# Nanobody design against the acyl carrier protein AcpP

A helical glutamate, with methionine, leucine and phenylalanine among its neighbours, was the most distinctive residue of this site on AcpP, a putative acyl carrier protein from Magnetospira sp.

Target sequence: MSQETMETEVRHLLAAIIDTDAAALTPEAAINSFPGWDSFAHMNIMMMLNETFQVPIDETTIIRCTSLSGILEMLKT

Starting nanobody: QVQLQESGGGLVQPGGSLRLSCAASGDFSSSDIVGWYRQAPGHQRELVAVKLSLGGTKYTESVKGRFTISRDNARKMVYLQMNSLKPEDTAVYYCNARRLIVGRRMFGSYDYWGQGTQVTVSS

This is the structural model for those sequences.
């Protein structure tokens, strides 16, 4: 239950930051390939992950959080 | 705009339980993210649990399976049920409400904090 709810909330937050429809964000949606998910949007996504979920901002997390599926896997831990 | 007041802390033996409460007043919204943080002497404040507006939750690894965050939007209350307490859980626990400001290609937030309540786990 909480994982499905978490995915829904994360998808909506990403959609708002990227300025897109949450339904368009598939697990494969990723930086520099999904429309609007450029470096600037990604910086805001990392800030959101840090402030909301205490994901540290470092070399590992920046690489792991470059797609919706990567973000969701990071939040499972 | 939002005031948070914690209660329920205290001294408890290892293995015991406590229930922390946080009363919100003012402009508190059901869409605000709620959380509990803790700070032990000599350490930075760390996330314990967060609950998003649709019910998604995340816990720090050391408390998973032992702690449960919940909220009652009608009463403007946030709770932390703490079971199987350990000496390493000793800390000041803070209630947090976070208001997100999210728009086209921007992200910001405002935090509201309670005063903190001491939890001490000692034999």
């Amino acid at each position: 239950m909480s994982q499905e709810t978490m995915e829904t909330e994360v998808r909506h937050l990403l959609a708002a930051i990227i300025d897109t429809d949450a339904a368009a964000l598939t697990p494969e949606a990723a930086i520099n390939s999904f429309p609007g998910w450029d470096s600037f949007a990604h910086m805001n996504i990392m800030m959101m992950l840090n402030e909301t979920f205490q994901v540290p901002i470092d070399e590992t997390t920046i690489i792991r959080c470059t797609s919706l599926s990567g973000i969701l896997e990071m939040l499972k831990t | 705009q939002v005031q948070l007041q914690e209660s329920g802390g205290g001294l408890v033996q290892p293995g015991g339980s406590l229930r922390l409460s946080c009363a919100a007043s003012g402009d508190f919204s059901s869409s605000d993210i709620v959380g509990w943080y803790r700070q032990a002497p000599g350490h930075q404040r760390e996330l314990v649990a967060v609950k998003l507006s649709l019910g998604g939750t995340k816990y720090t690894e050391s408390v998973k399976g032992r702690f449960t965050i919940s909220r009652d939007n009608a009463r403007k209350m946030v709770y932390l049920q703490m079971n199987s307490l350990k000496p390493e859980d000793t800390a000041v626990y803070y209630c947090n409400a976070r208001r997100l400001i999210v728009g086209r290609r921007m992200f910001g937030s405002y935090d509201y904090w309670g005063q903190g309540t001491q939890v001490t786990v000692s034999s």

All structures and effects described here came from a structural model and remain plausible predictions, unverified by measurement. Each design was made from, and compared with, the best one so far, called the incumbent. All mutations were in the nanobody, which is numbered sequentially along its chain.

## The CDR2 and CDR3 loops

R105E reversed a charge in CDR3. The starting nanobody could not be placed reliably on the target, so neither R105 nor any other residue had known partners. This design was predicted to bind more weakly than the incumbent. Its placement was also uncertain, although added negative charge may have been unwelcome on an acidic target.

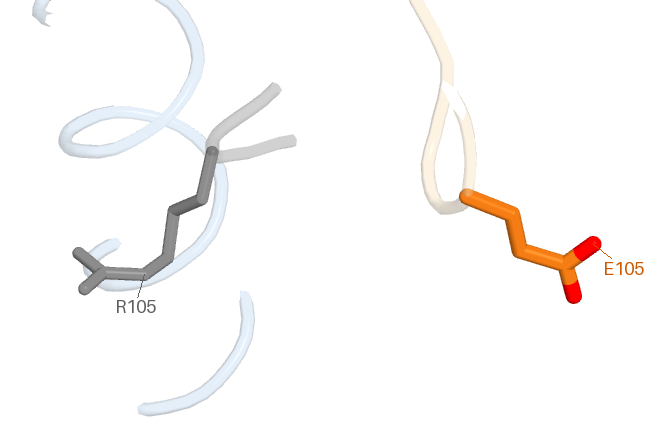
R105E, with no target residue near enough to draw; close-ups show the old side chain in gray, the new one in orange and target residues in blue. Each close-up shows one of several predicted models, with close polar atoms joined by dashes; the text counts only contacts that most of the models share.

L100M/M106K put a more flexible hydrophobic residue and a positive charge into CDR3. The prediction was for essentially unchanged binding. No dependable pose emerged, and the pair was not kept.

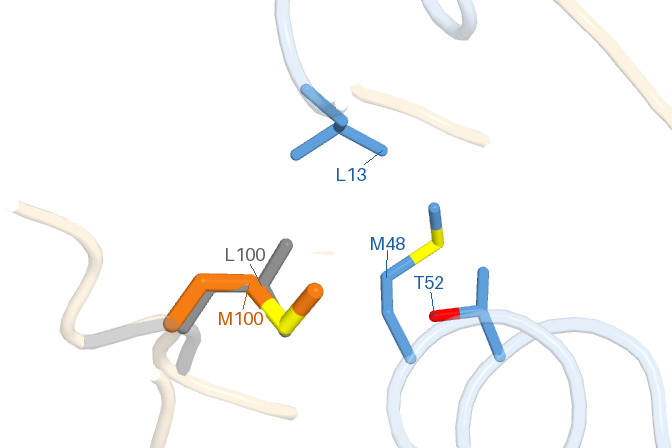
L100M, with target residues L13, M48 and T52.

L54V/G55I placed two β-branched side chains next to each other in CDR2. In the model, this appeared to leave the nanobody worse at binding, with no trustworthy contacts to explain why.

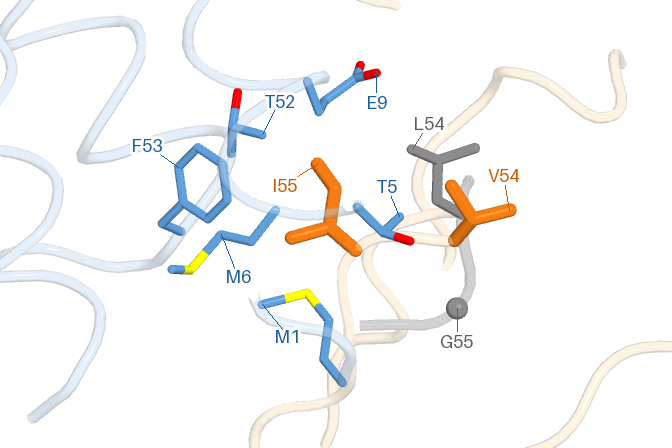
L54V/G55I, with target residues including T5, E9 and F53.

Y59S/G103K removed an aromatic ring from CDR2 and replaced a CDR3 glycine with lysine. The variant was expected to bind about as well as the incumbent. Its position on the target stayed unresolved, and neither mutation was carried forward.

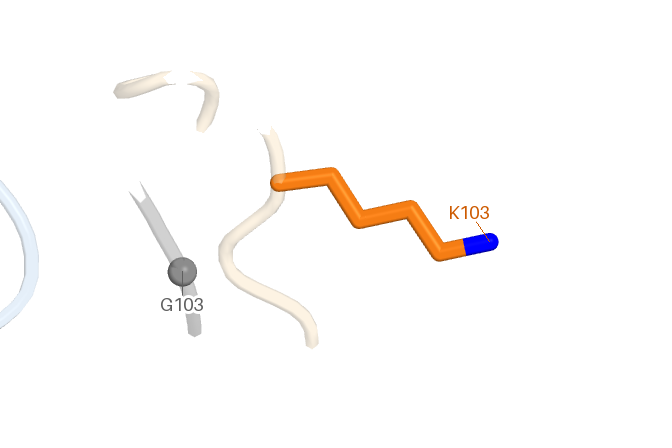
G103K, with no target residue within drawing distance.

S53D/T57A exchanged two CDR2 hydroxyl residues for an acid and an alanine. The computed effect on binding was negative. The extra charge was a possible cause, but the pose was too doubtful to confirm it.

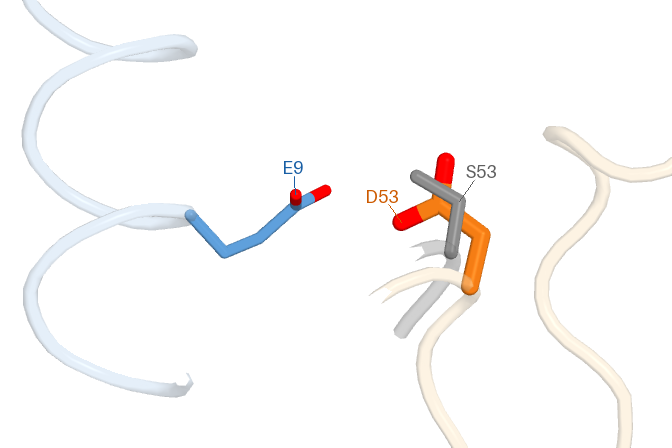
S53D, with target residue E9.

L52Y/R105Y introduced a tyrosine into each of CDR2 and CDR3. Modelled binding was weaker than the incumbent's. Without a settled pose, added bulk and lost positive charge were both possible explanations.

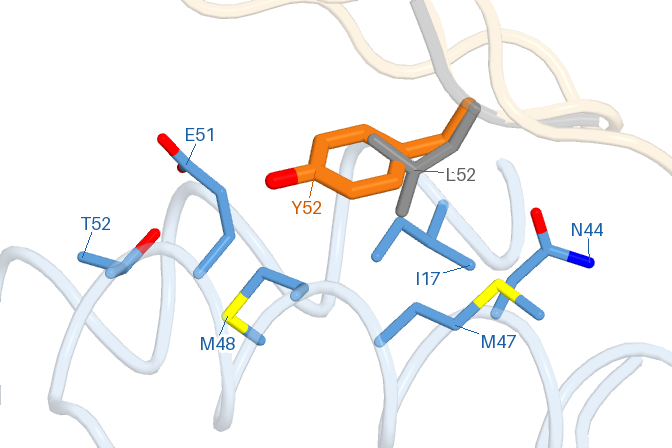
L52Y, with target residues including I17, M48 and T52.

R98Y replaced an arginine at the base of CDR3 with a neutral aromatic residue. The prediction was reduced binding. The charge may have mattered, though no contacts could be assigned.

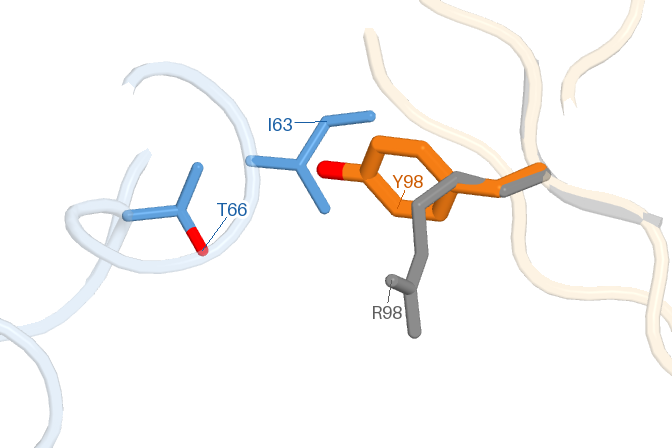
R98Y, with target residues I63 and T66.

G56R/R104K added a long basic side chain to CDR2 and shortened one in CDR3. The nanobody appeared to be a poorer binder in the model, and its uncertain orientation offered no reason.

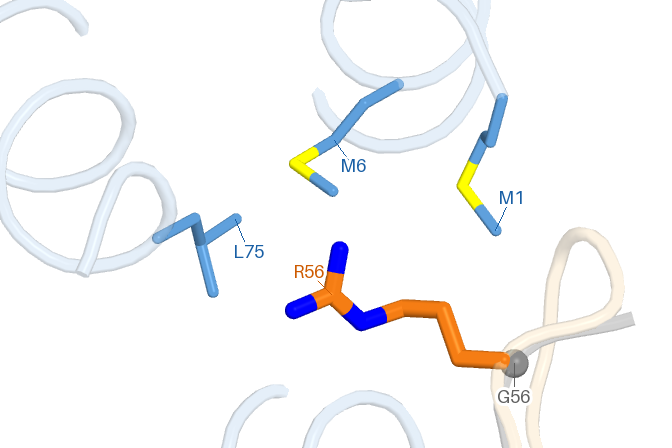
G56R, with target residues M1, M6 and L75.

G55Y/L100I replaced a CDR2 glycine with tyrosine and moved the branch point of a CDR3 side chain. This variant was expected to bind less avidly than the incumbent. The loop may have needed glycine's flexibility, but there was no reliable structure to check.

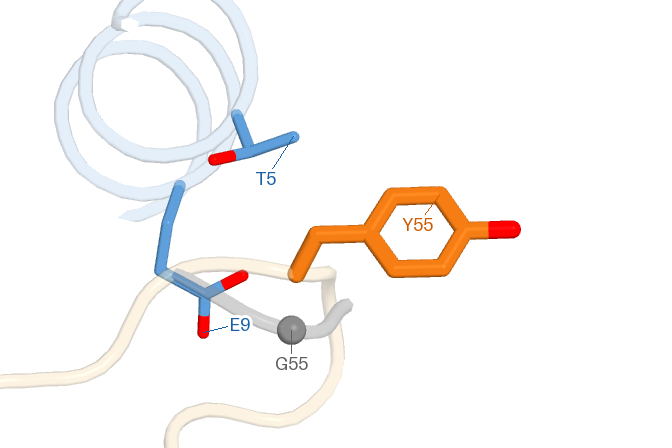
G55Y, with target residues T5 and E9.

R104K/S109A preserved the charge of CDR3 while removing a guanidinium group and a hydroxyl. The predicted effect on binding was negative. The interface remained undefined, and neither mutation could be blamed alone.

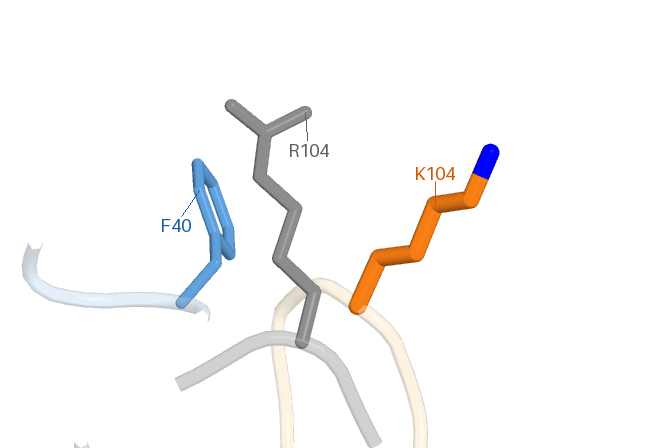
R104K, with target residue F40.

L52V/L54F made one CDR2 leucine smaller and the other aromatic. This design was computed to bind more weakly than the incumbent, again with no firm contacts to interpret.

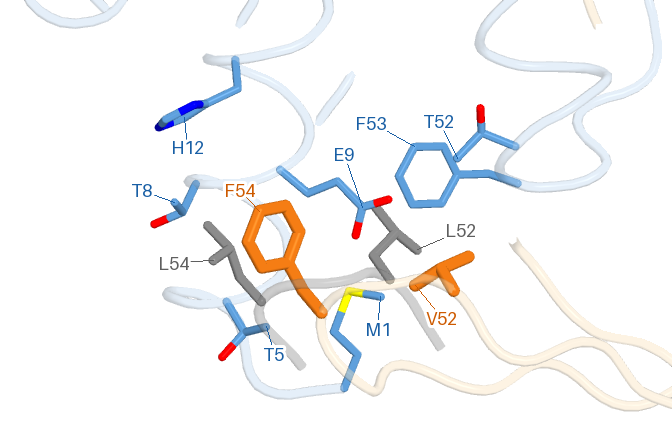
L52V/L54F, with target residues including E9, H12 and F53.

G55F/V102P put a large ring into CDR2 and a proline into CDR3. The prediction was a loss of binding, and the pose stayed ambiguous. All three designs that had enlarged G55 fared worse, suggesting a preference for glycine, although each carried a second mutation.

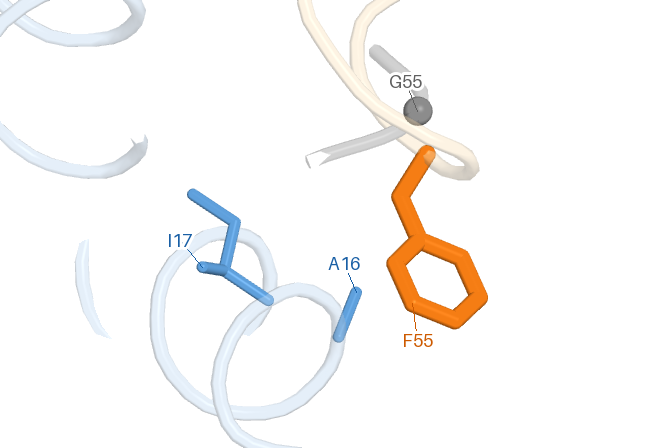
G55F, with target residues A16 and I17.

## CDR1 and CDR3

I33F/M106Y introduced aromatic residues into CDR1 and CDR3 of the starting nanobody, where neither old residue had assignable contacts. In the model, the pair left the nanobody far better at binding, and this design became the incumbent.

The complex now had a well-defined pose. Binder F33 packed against target L13 and T52, whereas binder Y106 only grazed target N44. The phenyl ring plausibly covered a nonpolar patch more fully than isoleucine could. The contacts pointed toward F33, but neither mutation was tested alone, so the gain belonged to the pair.

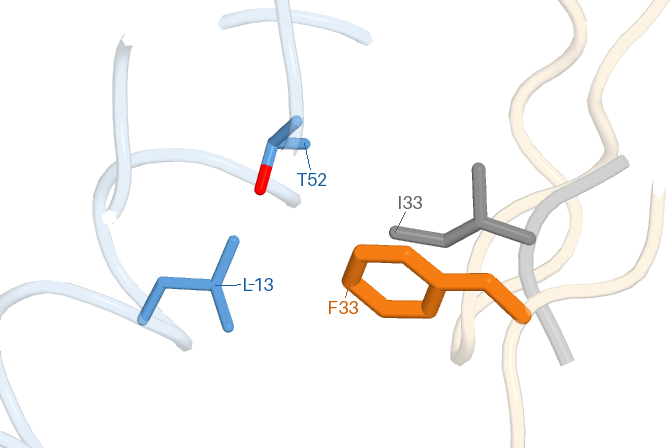
I33F, with target residues L13 and T52.

## CDR2 and the target's first helix

G56A/R105E altered a CDR2 glycine whose backbone hydrogen-bonded to target E9, and a CDR3 arginine that lightly touched target N44. The variant was expected to bind far less avidly than the incumbent and was dropped.

It could no longer be placed with confidence. R105E alone had already lowered predicted binding in the starting nanobody, which made repulsion from the acidic target a reasonable suspicion. This design could not, however, separate that from any effect of G56A.

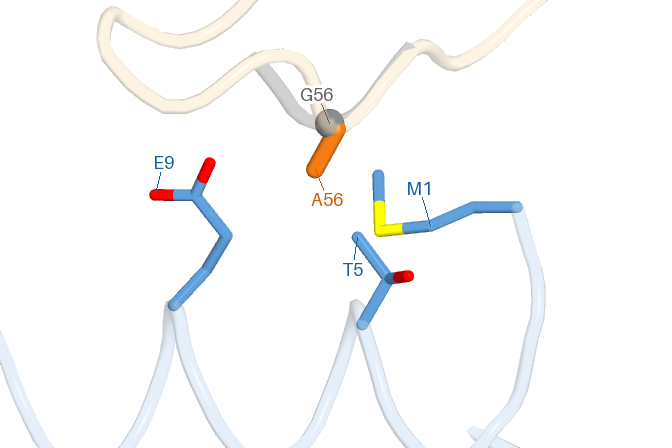
G56A laid onto the earlier design's pose, with target residues M1, T5 and E9.

L54E/K58R changed two contacting residues of CDR2. Binder L54 had rested against target T8, E9 and H12, with its backbone hydrogen-bonded to E9. Binder K58 had hydrogen-bonded to target Q54 and to the backbone of target F53. The computed effect on binding was strongly negative, and the incumbent stayed.

The defined pose was lost here too. A glutamate at position 54 would have removed nonpolar packing and brought a negative charge close to target E9. Arginine may also have fitted the lysine's hydrogen bonds poorly, so either mutation could have contributed.

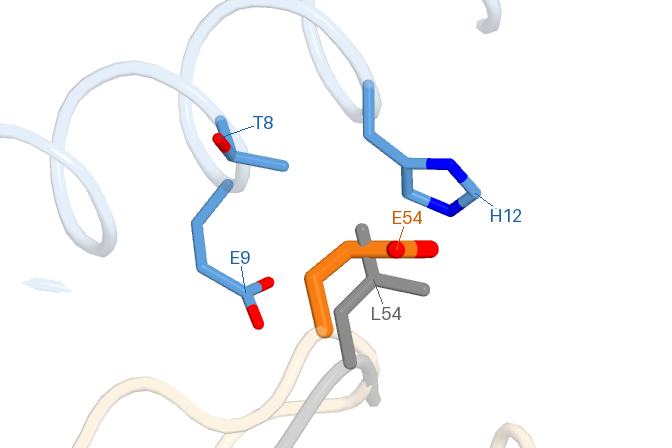
L54E, with target residues T8, E9 and H12.

L52G/G56A removed one CDR2 side chain and added a methyl group nearby. Binder L52 had packed against target E9, T52 and F53, while G56 had offered only its backbone hydrogen bond to E9. This design was predicted to bind more strongly than the incumbent and replaced it.

Binder G52 scarcely reached target E9, but A56 kept the backbone bond and nestled against target T5, M6, E9 and F53. Elsewhere, binder F33 left target L13 and gained E9 and F53, and framework L47 met target Q54. A salt bridge from binder R98 to target E51 was lost, as was a backbone hydrogen bond from binder G103 to target N44.

Removing the leucine probably made room for F33 to shift, while alanine filled a small space against the helix. Neither mutation was isolated, but A56 was evidently acceptable in this setting, which added to the suspicion of R105E in the earlier pair.

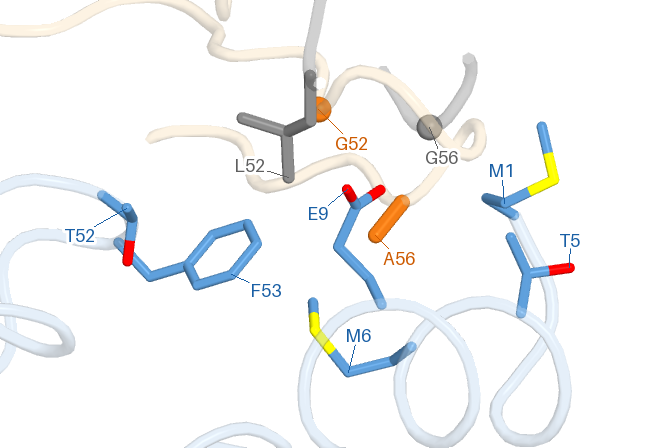
L52G/G56A, with target residues M1, T5, M6, E9, T52 and F53.

## The base of CDR3

R98K exchanged one basic residue for another. In the incumbent, binder R98 had hydrogen-bonded to the backbone of target E51. The prediction was enhanced binding, and the mutation was kept.

Binder K98 lay against target E51 and formed a salt bridge with it, restoring the charge pair lost in the previous design. The shorter, slimmer lysine probably suited the shifted interface better. A need for positive charge here would also fit the poorer result of R98Y, although that was tested in the starting nanobody.

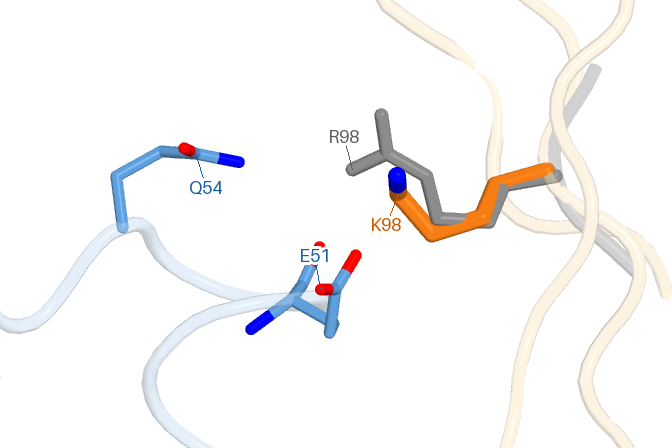
R98K, with target residues E51 and Q54.

## The whole interface

The best design overall carried I33F/L52G/G56A/R98K/M106Y. It was predicted to bind far better than the starting nanobody, with a confidently modelled interface.

Final sequence: QVQLQESGGGLVQPGGSLRLSCAASGDFSSSDFVGWYRQAPGHQRELVAVKGSLGATKYTESVKGRFTISRDNARKMVYLQMNSLKPEDTAVYYCNAKRLIVGRRYFGSYDYWGQGTQVTVSS

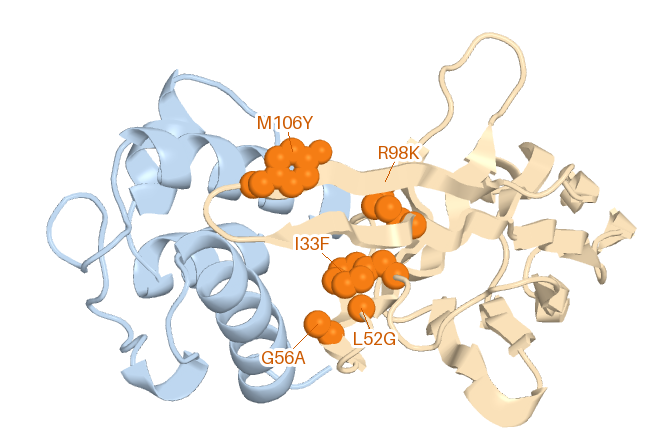
The final complex, with the target in pale blue, the binder in pale orange and side chains that differ from the start as orange spheres.

The predictions favored a compact CDR2 wrapped around target E9. The backbones of binder S53, L54, G55 and A56 all hydrogen-bonded to this glutamate, as did the S53 side chain. Nonpolar packing surrounded it, with binder L54 against target T8 and H12, and binder F33, V50, A56 and K58 against target F53. The preferred combination was an aromatic ring at 33, leucine at 54, glycine at 52 and alanine at 56, though the evidence came from paired mutations.

In CDR3, the predictions favored basic residues facing the target's acids, pairing binder K98, R104 and R105 with target E51, D19 and D38 respectively. Hydrophobic residues covered the surface between them. Binder L100 met target T52, V102 met A16 and I17, and F107 spanned a patch including I17, M47 and M48. F107 was never varied, so its importance rested on contacts alone, as did that of framework Y37 and L47 at target Q54. Binder D111 remained close to target E51, a possible repulsion that went untested.

The predictions argued most directly against glutamate at binder position 105 and tyrosine at 98. Less certainly, they disfavored acids at 53 or 54 and bulky side chains at 55 or 56, where the loop closed around target E9.